Scientist: The target is bis(5'-nucleosyl)-tetraphosphatase [asymmetrical] from Candidatus Bathyarchaeota archaeon.

Target sequence: MVKFLVTQVSAGGVVFRREKDKILFFLLGFKERGVWCLPKGIIEKGESELEAAKREVTEETGIKNLKLINKIGSINYQFWFKRKRIDKTVHFYLFETDQVETKIGEEHDTYGWFTFNEALKALSYPSEKEVLKKAYEAISKKDLLSFMERSPLKDGNK

Starting minibinder: LMNLIVQFLENQYPDLTEDEVYEVMDRLEDRQGFDFEYYGEMNDGSLGELSDEMIAAIREVVREVR

Here is the predicted structure of the unmutated complex.
């Protein structure tokens, strides 16, 4: 039985943008491993959860224009690393951006903007797929409520 | 994967000390096919049991540690 348990707390985001009538989600990837994932990283001393989520998203994607929509939820998993049992929690936030320009960090070697169905298929981890589903539900609910409440001037503003 | 290996070691090598178990786990981390974080995050049952290749590697590493 492994006794030494270390808690690691990270924060990250589901980042989406609108392109005409499509919603596109940002994923990071590792080509050799064939792995696609959400941007995330360790919360630093003195940071709030949200501050860390914004910082990690910006550092890993180059996207600075991040409008917070809501907190999506958290995932938890455990693994072995260098004589330690790591108990990792990741808090995910939903961000909308109007920024098209990206510059990924050195930790990842590819990226993409994916529709919901493409992103759901591409994401490697079941827990991150569930995070994406919750994000899409939140976006869909917000869009439905906006359509029902106000005049639907959907174009011409940009 | 971490829990499967620890359970295997407890069952097959009950006389290993805790420090020996830690050393076995660290050495396995360096071997192909033992990406502990990947399998931790895949926590959906995609790896239900140790493969024969993994078992062979574990036994080899135990011999090295003892």
């Amino acid at each position: 039985m492994v006794k030494f348990l270390v808690t690691q707390v990270s924060a990250g985001g589901v980042v989406f943008r609108r392109e005409k009538d499509k919603i596109l989600f940002f994923l990071l990837g590792f080509k050799e491993r064939g792995v696609w994932c959400l941007p995330k990283g360790i919360i630093e001393k003195g940071e709030s959860e949200l501050e860390a989520a914004k910082r990690e998203v910006t550092e890993e994607t180059g996207i600075k224009n991040l409008k917070l929509i809501n907190k999506i939820g958290s995932i938890n998993y455990q693994f072995w690393f260098k004589r330690k049992r790591i108990d990792k929690t990741v808090h995910f936030y939903l961000f909308e951006t109007d920024q098209v320009e990206t510059k990924i960090g050195e930790e990842h070697d590819t990226y993409g903007w994916f529709t919901f169905n493409e992103a759901l298929k591409a994401l490697s981890y079941p827990s991150e797929k569930e995070v994406l589903k919750k994000a899409y539900e939140a976006i869909s609910k917000k869009d439905l409520l906006s359509f029902m409440e106000r005049s639907p001037l959907k174009d011409g503003n940009k | 994967l971490m829990n499967l290996i620890v359970q295997f070691l407890e069952n097959q090598y009950p006389d290993l000390t805790e420090d020996e178990v830690y050393e076995v786990m660290d050495r396995l981390e360096d071997r192909q096919g033992f990406d502990f974080e990947y399998y931790g995050e895949m926590n959906d049952g995609s790896l239900g049991e140790l493969s024969d290749e993994m078992i062979a590697a574990i036994r080899e590493v135990v011999r090295e540690v003892r």

Colleague: All structures and binding effects here are computed, and only experiments could confirm them.

Scientist: What happens with N3V, M25R, E37K and E41V together in the binder?

Colleague: Binder Asn3 grazes target Arg85, and Met25 rests on target Trp80. Binder Glu37 engages the target's Tyr77, Phe79 and Lys88, while Glu41 lies against target Tyr77 and Tyr125. The variant is predicted to bind far more weakly, with no reliable placement. Lys37 may repel target Lys88, but no mutation can be singled out.

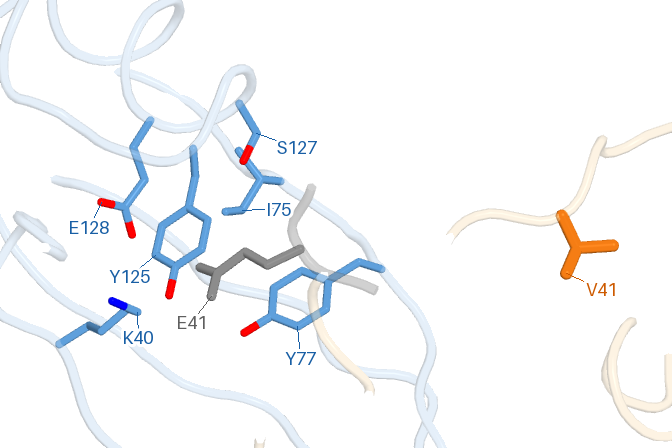
E41V is overlaid on the earlier pose near target Tyr77, Tyr125 and Glu128, with the old side chain gray, the new one orange and target residues blue. Throughout, dashed lines are the polar contacts of just the one model drawn; the text follows the consensus of the predictions, so the two can differ.

Scientist: What about V6F, in the binder's first helix?

Colleague: Val6 only brushes target Met1 and Val2. This mutation is expected to help, and the variant becomes the running best. Phe6 reaches target Trp80, and the added ring packing probably outweighs a lost contact between binder Tyr22 and target Val2.

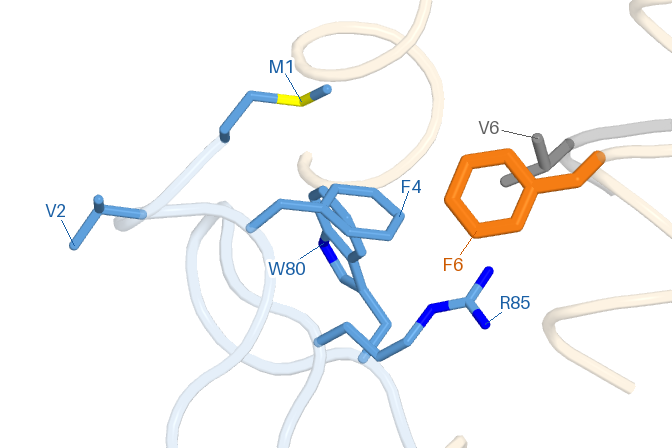
V6F is shown with target Met1, Val2 and Trp80.

Scientist: With Phe6 carried forward, what does M25I do?

Colleague: Met25, in the binder's second helix, leans on target Trp80. The variant is a much poorer predicted binder, and its position on the target is uncertain. Isoleucine is also hydrophobic, so the site may depend on methionine's flexible, unbranched shape.

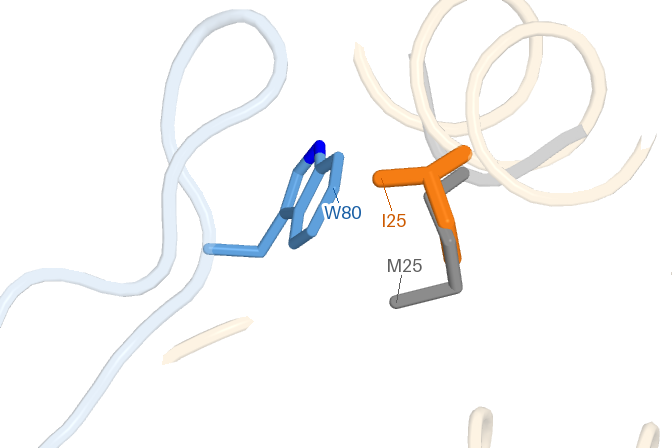
M25I is overlaid on the earlier pose beside target Trp80.

Scientist: How do F36W, Y38M, E41S and M42L fare together?

Colleague: These lie in the binder's third helix and the following loop. Phe36 touches target Trp80, and the other three all touch target Tyr125. The calculation strongly disfavors the set and yields no dependable complex. Reshaping the packing on two target aromatics at once may be too disruptive.

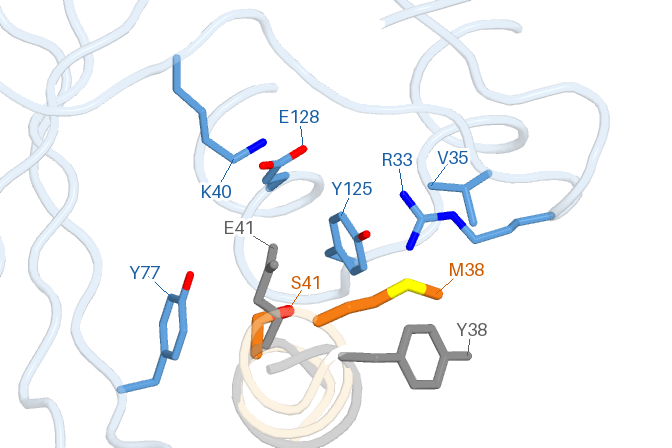
E41S and Y38M appear with target Arg33, Tyr77 and Tyr125.

Scientist: And M42F alone?

Colleague: Met42 reaches from that binder loop to target Tyr125 and Pro126. Phenylalanine is expected to hurt badly. There is no trustworthy structure to inspect, but a rigid ring may not fit where a pliable chain does.

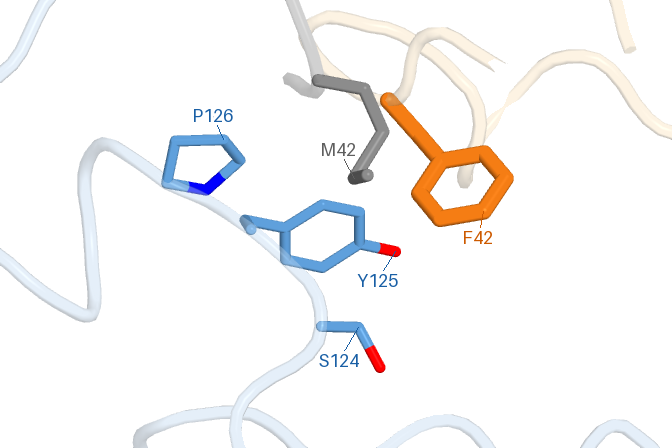
M42F is shown beside target Ser124, Tyr125 and Pro126.

Scientist: What does M25Y do?

Colleague: It replaces the binder methionine on target Trp80, and the variant is predicted to bind much more weakly. Tyr25 still meets that tryptophan, but binder Phe6 no longer does, suggesting that the bulkier residue disturbs the packing around it.

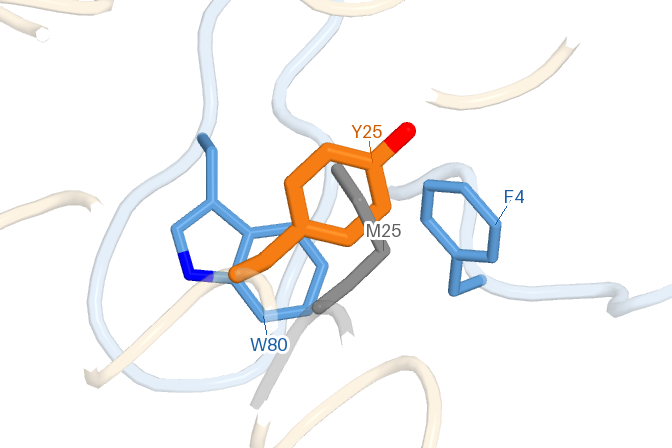
M25Y appears with target Phe4 and Trp80.

Scientist: What about F6I, Y22F, E23G and Y38A?

Colleague: Binder Phe6 and Tyr22 contact target Trp80, Glu23 forms a salt bridge with target Arg83, and Tyr38 covers target Tyr125. This is a far poorer predicted binder, with no settled binding arrangement. Removing two rings and a charge could all contribute, as could placing flexible glycine in a helix.

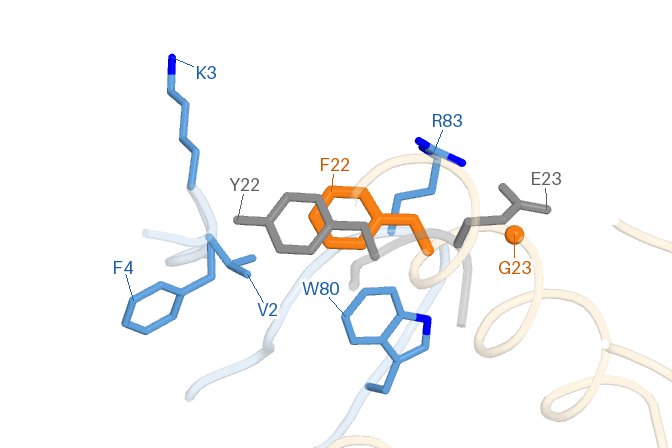
Y22F and E23G are shown near target Val2, Trp80 and Arg83.

Scientist: How does M25V compare with the running best?

Colleague: Again the old residue is binder Met25, against target Trp80. Valine is heavily disfavored by the calculation, which cannot place the binder with confidence. Its short, branched side chain probably cannot reproduce methionine's fit along the ring.

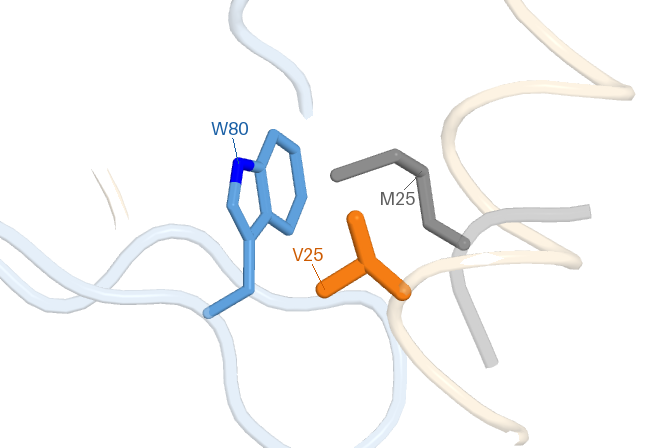
M25V is shown next to target Trp80.

Scientist: And D44Y?

Colleague: Asp44 sits in a binder loop without a lasting target contact. The variant is predicted to bind more weakly, even though Tyr44 now lies against target Ile75, Asn76 and Ser127. The contacts don't explain the decline, and touching more of the target evidently need not help.

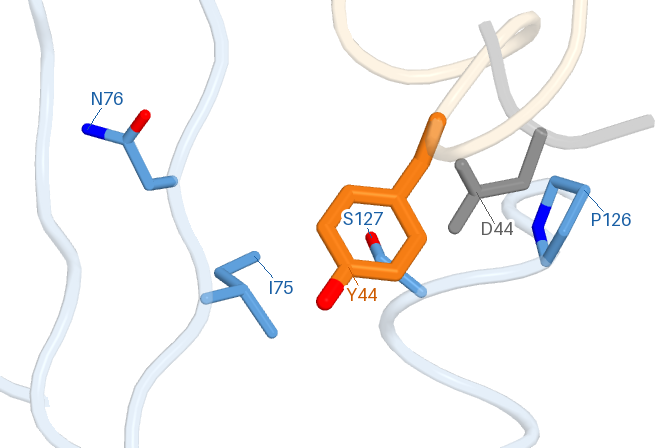
D44Y appears with target Ile75, Asn76 and Ser127.

Scientist: What happens with E37P?

Colleague: Glu37, in the binder's third helix, hydrogen bonds to target Tyr77, rests on Phe79 and forms a salt bridge with Lys88. Proline is expected to hurt greatly, and no reliable pose emerges. It lacks the carboxylate for those polar interactions and may also distort the helix.

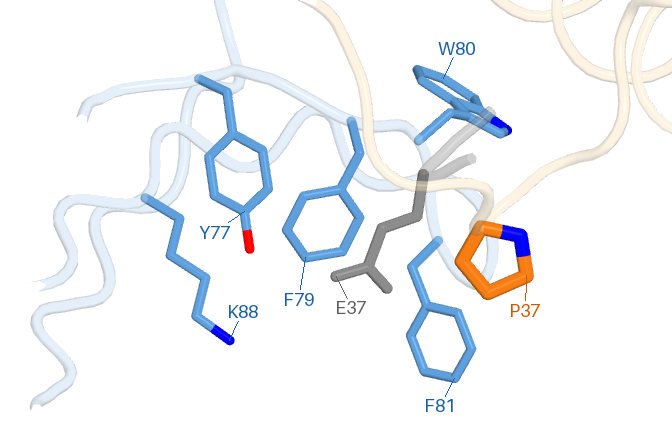
E37P is shown with target Tyr77, Phe79 and Lys88.

Scientist: What about combining M25Y, F36V, E37S and G45Y?

Colleague: Binder Met25 and Phe36 both meet target Trp80, Glu37 makes the contacts just described, and loop residue Gly45 has no consistent partner. The variant is a much poorer predicted binder whose placement is unresolved. M25Y is already costly alone, so the others' shares are unclear.

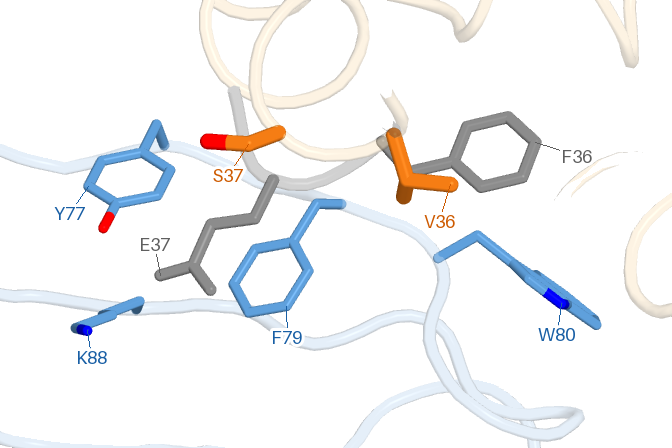
E37S and F36V are overlaid on the earlier pose near target Tyr77, Trp80 and Lys88.

Scientist: And F36R by itself?

Colleague: Binder Phe36 sets its ring against target Trp80. With arginine, the design is predicted to bind far more weakly and has no convincing pose. The likely cost is exchanging a nonpolar packing surface for a charge that prefers water.

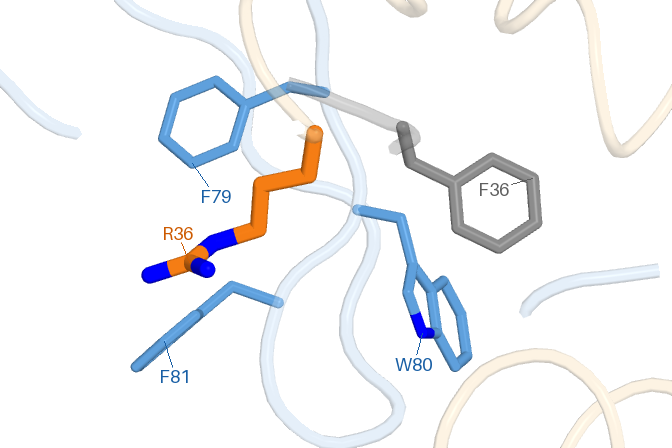
F36R appears beside target Phe79, Trp80 and Phe81.

Scientist: What does E41Q do?

Colleague: Binder Glu41 lies against target Tyr77 and Tyr125, close to the target's negatively charged Glu128. The mutation is favored by the calculation and joins V6F in the running best. Gln41 keeps the packing and hydrogen bonds to Tyr77 and Glu128. A neutral amide of similar size probably relieves the repulsion while supplying a hydrogen bond donor.

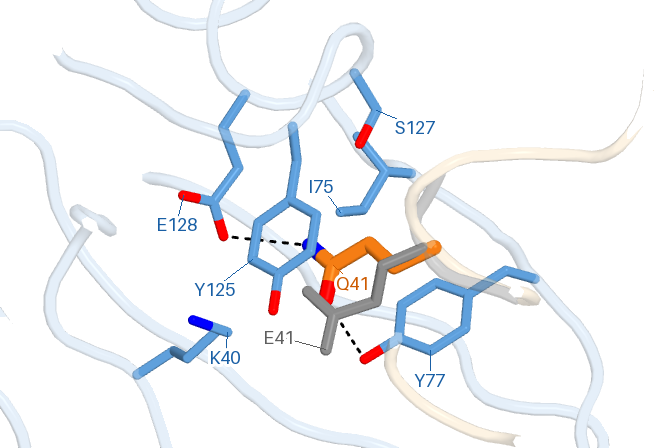
E41Q is shown with target Tyr77, Tyr125 and Glu128.

Scientist: On that background, how does F6Y fare?

Colleague: Binder Phe6 is part of the cluster on target Trp80. Tyrosine makes a poorer predicted binder. It keeps that contact and adds target Met1, but binder Met2 loses touch with target Gln78, so the extra hydroxyl may nudge the first helix.

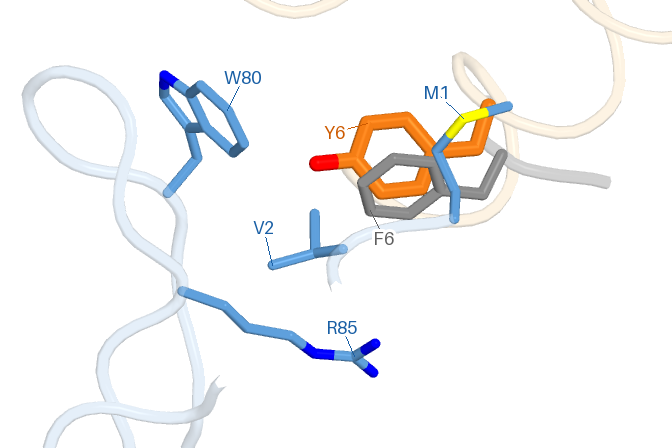
F6Y appears with target Met1, Trp80 and Arg85.

Scientist: What about E10R, Y22A, R31E and G40A together?

Colleague: Binder Glu10 and Arg31 have no regular target partners. Tyr22 touches target Lys3, Trp80 and Arg83, and Gly40 skims target Tyr77 and Gln78. The variant is predicted to bind more tightly, so all four mutations enter the running best.

Binder Ala22 retains the Trp80 contact, Ala40 settles against Tyr77, and Arg10 and Glu31 remain unengaged. Hydrogen bonds are lost from binder Asn3 to target Arg85 and from binder Glu29 to the backbone of target Lys82. Ala40 may steady its helix and fill a small gap, though its effect isn't isolated.

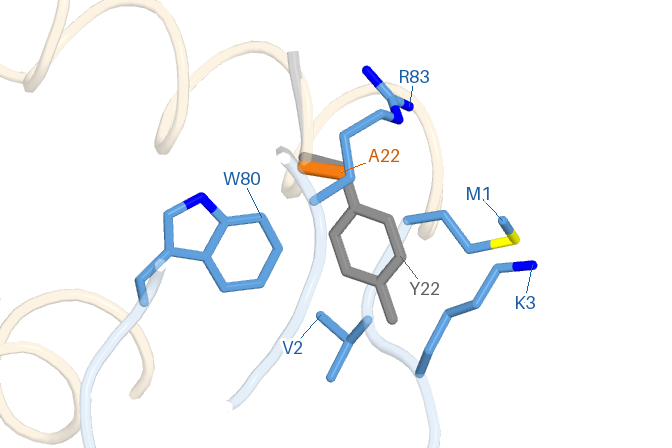
Y22A is shown near target Lys3, Trp80 and Arg83.

Scientist: And S51T?

Colleague: Ser51 is in a binder loop and makes no persistent target contact. Predicted binding is about the same, and the mutation isn't kept. Threonine doesn't engage the target either, which probably explains it.

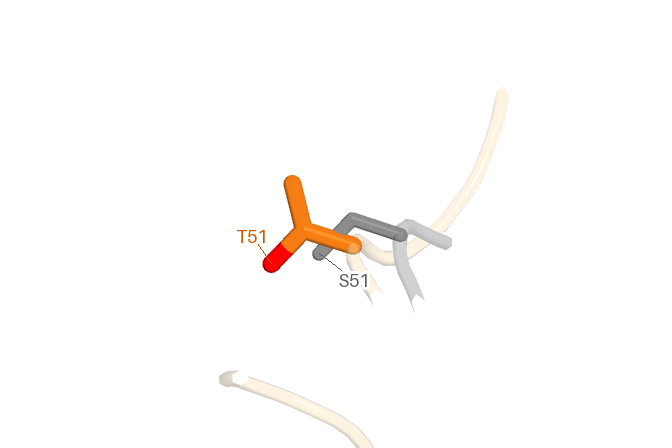
S51T is shown with no target residue close enough to draw.

Scientist: What happens with M2F, D19E, A22K and D44G?

Colleague: Binder Met2 nestles among target Gln78, Phe79, Trp80 and Arg85. Asp19 pairs with target Arg83, Ala22 touches target Trp80, and Asp44 grazes target Pro126. The combination is expected to hurt substantially. Most of those contacts survive, but binder Asp26 loses its hydrogen bond to target Trp80 and its packing against Lys82. Binder Lys22 now meets target Arg83 and may upset the charge network there, although the cause could lie with the other mutations.

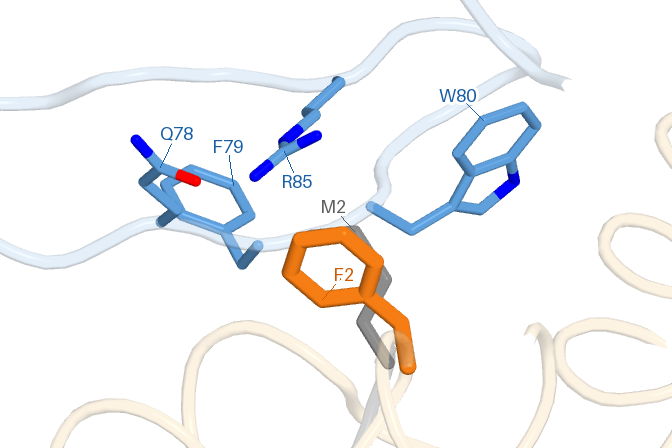
M2F appears among target Gln78, Phe79, Trp80 and Arg85.

Scientist: What does M42L do alone?

Colleague: In the running best, binder Met42 contacts target Ser124 and Tyr125. Predicted binding is essentially unchanged, and methionine stays. Leu42 holds on to Tyr125, while binder Ala22 gains a contact with target Arg83. The position seems to accept an aliphatic chain more readily than the ring tried earlier.

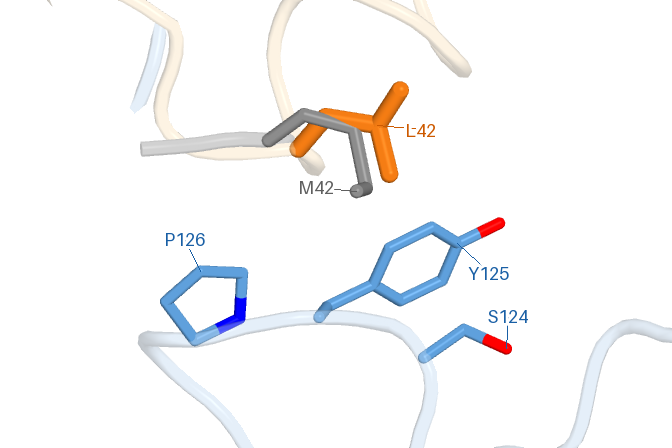
M42L is shown beside target Ser124, Tyr125 and Pro126.

Scientist: How about E18Y, A22V, E23D and E37F?

Colleague: Binder Glu18 hardly reaches target Met1 and Val2, Ala22 meets target Trp80, and Glu23 pairs with target Arg83. Binder Glu37 engages target Tyr77, Phe79 and Lys88. This variant is disfavored by the calculation.

Binder Tyr18 gains contacts with target Val2, Lys3 and Phe4, Val22 adds target Arg83, and Asp23 keeps its salt bridge. Binder Phe37 retains the packing but loses the Tyr77 hydrogen bond and Lys88 salt bridge. Binder Asp19 also loses its salt bridge to target Arg83, and Tyr38 its contact with target Arg33. The polar losses may outweigh the added packing.

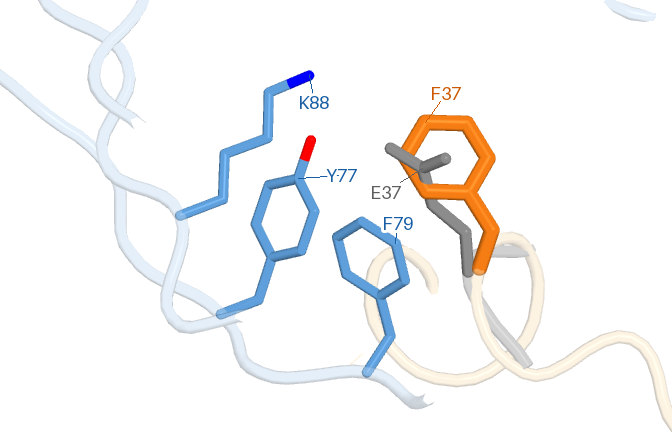
E37F appears with target Tyr77, Phe79 and Lys88.

Scientist: Which design is best overall?

Colleague: The one carrying V6F, E10R, Y22A, R31E, G40A and E41Q. It is a far better predicted binder than the start, with a confidently modelled interface.

Its sequence is: LMNLIFQFLRNQYPDLTEDEVAEVMDRLEDEQGFDFEYYAQMNDGSLGELSDEMIAAIREVVREVR

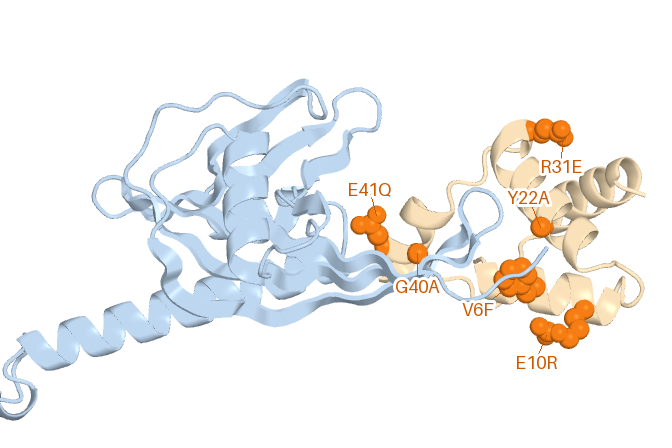
The final complex shows the target in pale blue and the binder in pale orange, with side chains that differ from the start as orange spheres.

Scientist: So what does this target want from a binder?

Colleague: The predictions favor a closely fitted nonpolar cluster around target Trp80, built from binder Met2, Phe6, Ala22, Met25 and Phe36. Shape appears to matter. Phenylalanine is preferred to valine or tyrosine at position 6, and methionine to isoleucine, valine or tyrosine at 25, while position 22 can be small.

Around that cluster, the favored design matches acids to the target's positive charges. Binder Asp19, Glu23 and Asp26 pair with target Arg83, binder Asp35 with target Arg33, and binder Glu37 with target Lys88. Near target Glu128, however, the calculation prefers neutral glutamine at binder position 41. Its hydrogen bonds don't persist in the final model, so removing the charge may matter more. Binder Tyr38, Ala40, Gln41 and Met42 cover the patch formed by target Tyr77 and Tyr125, with leucine also tolerated at 42.

The predictions argue against arginine at binder position 36, proline at 37, phenylalanine at 42 and tyrosine at 44. Every variant that gives up Glu37 is disfavored too, though most carry other mutations, so the evidence favors keeping its polar interactions over trading them for more packing.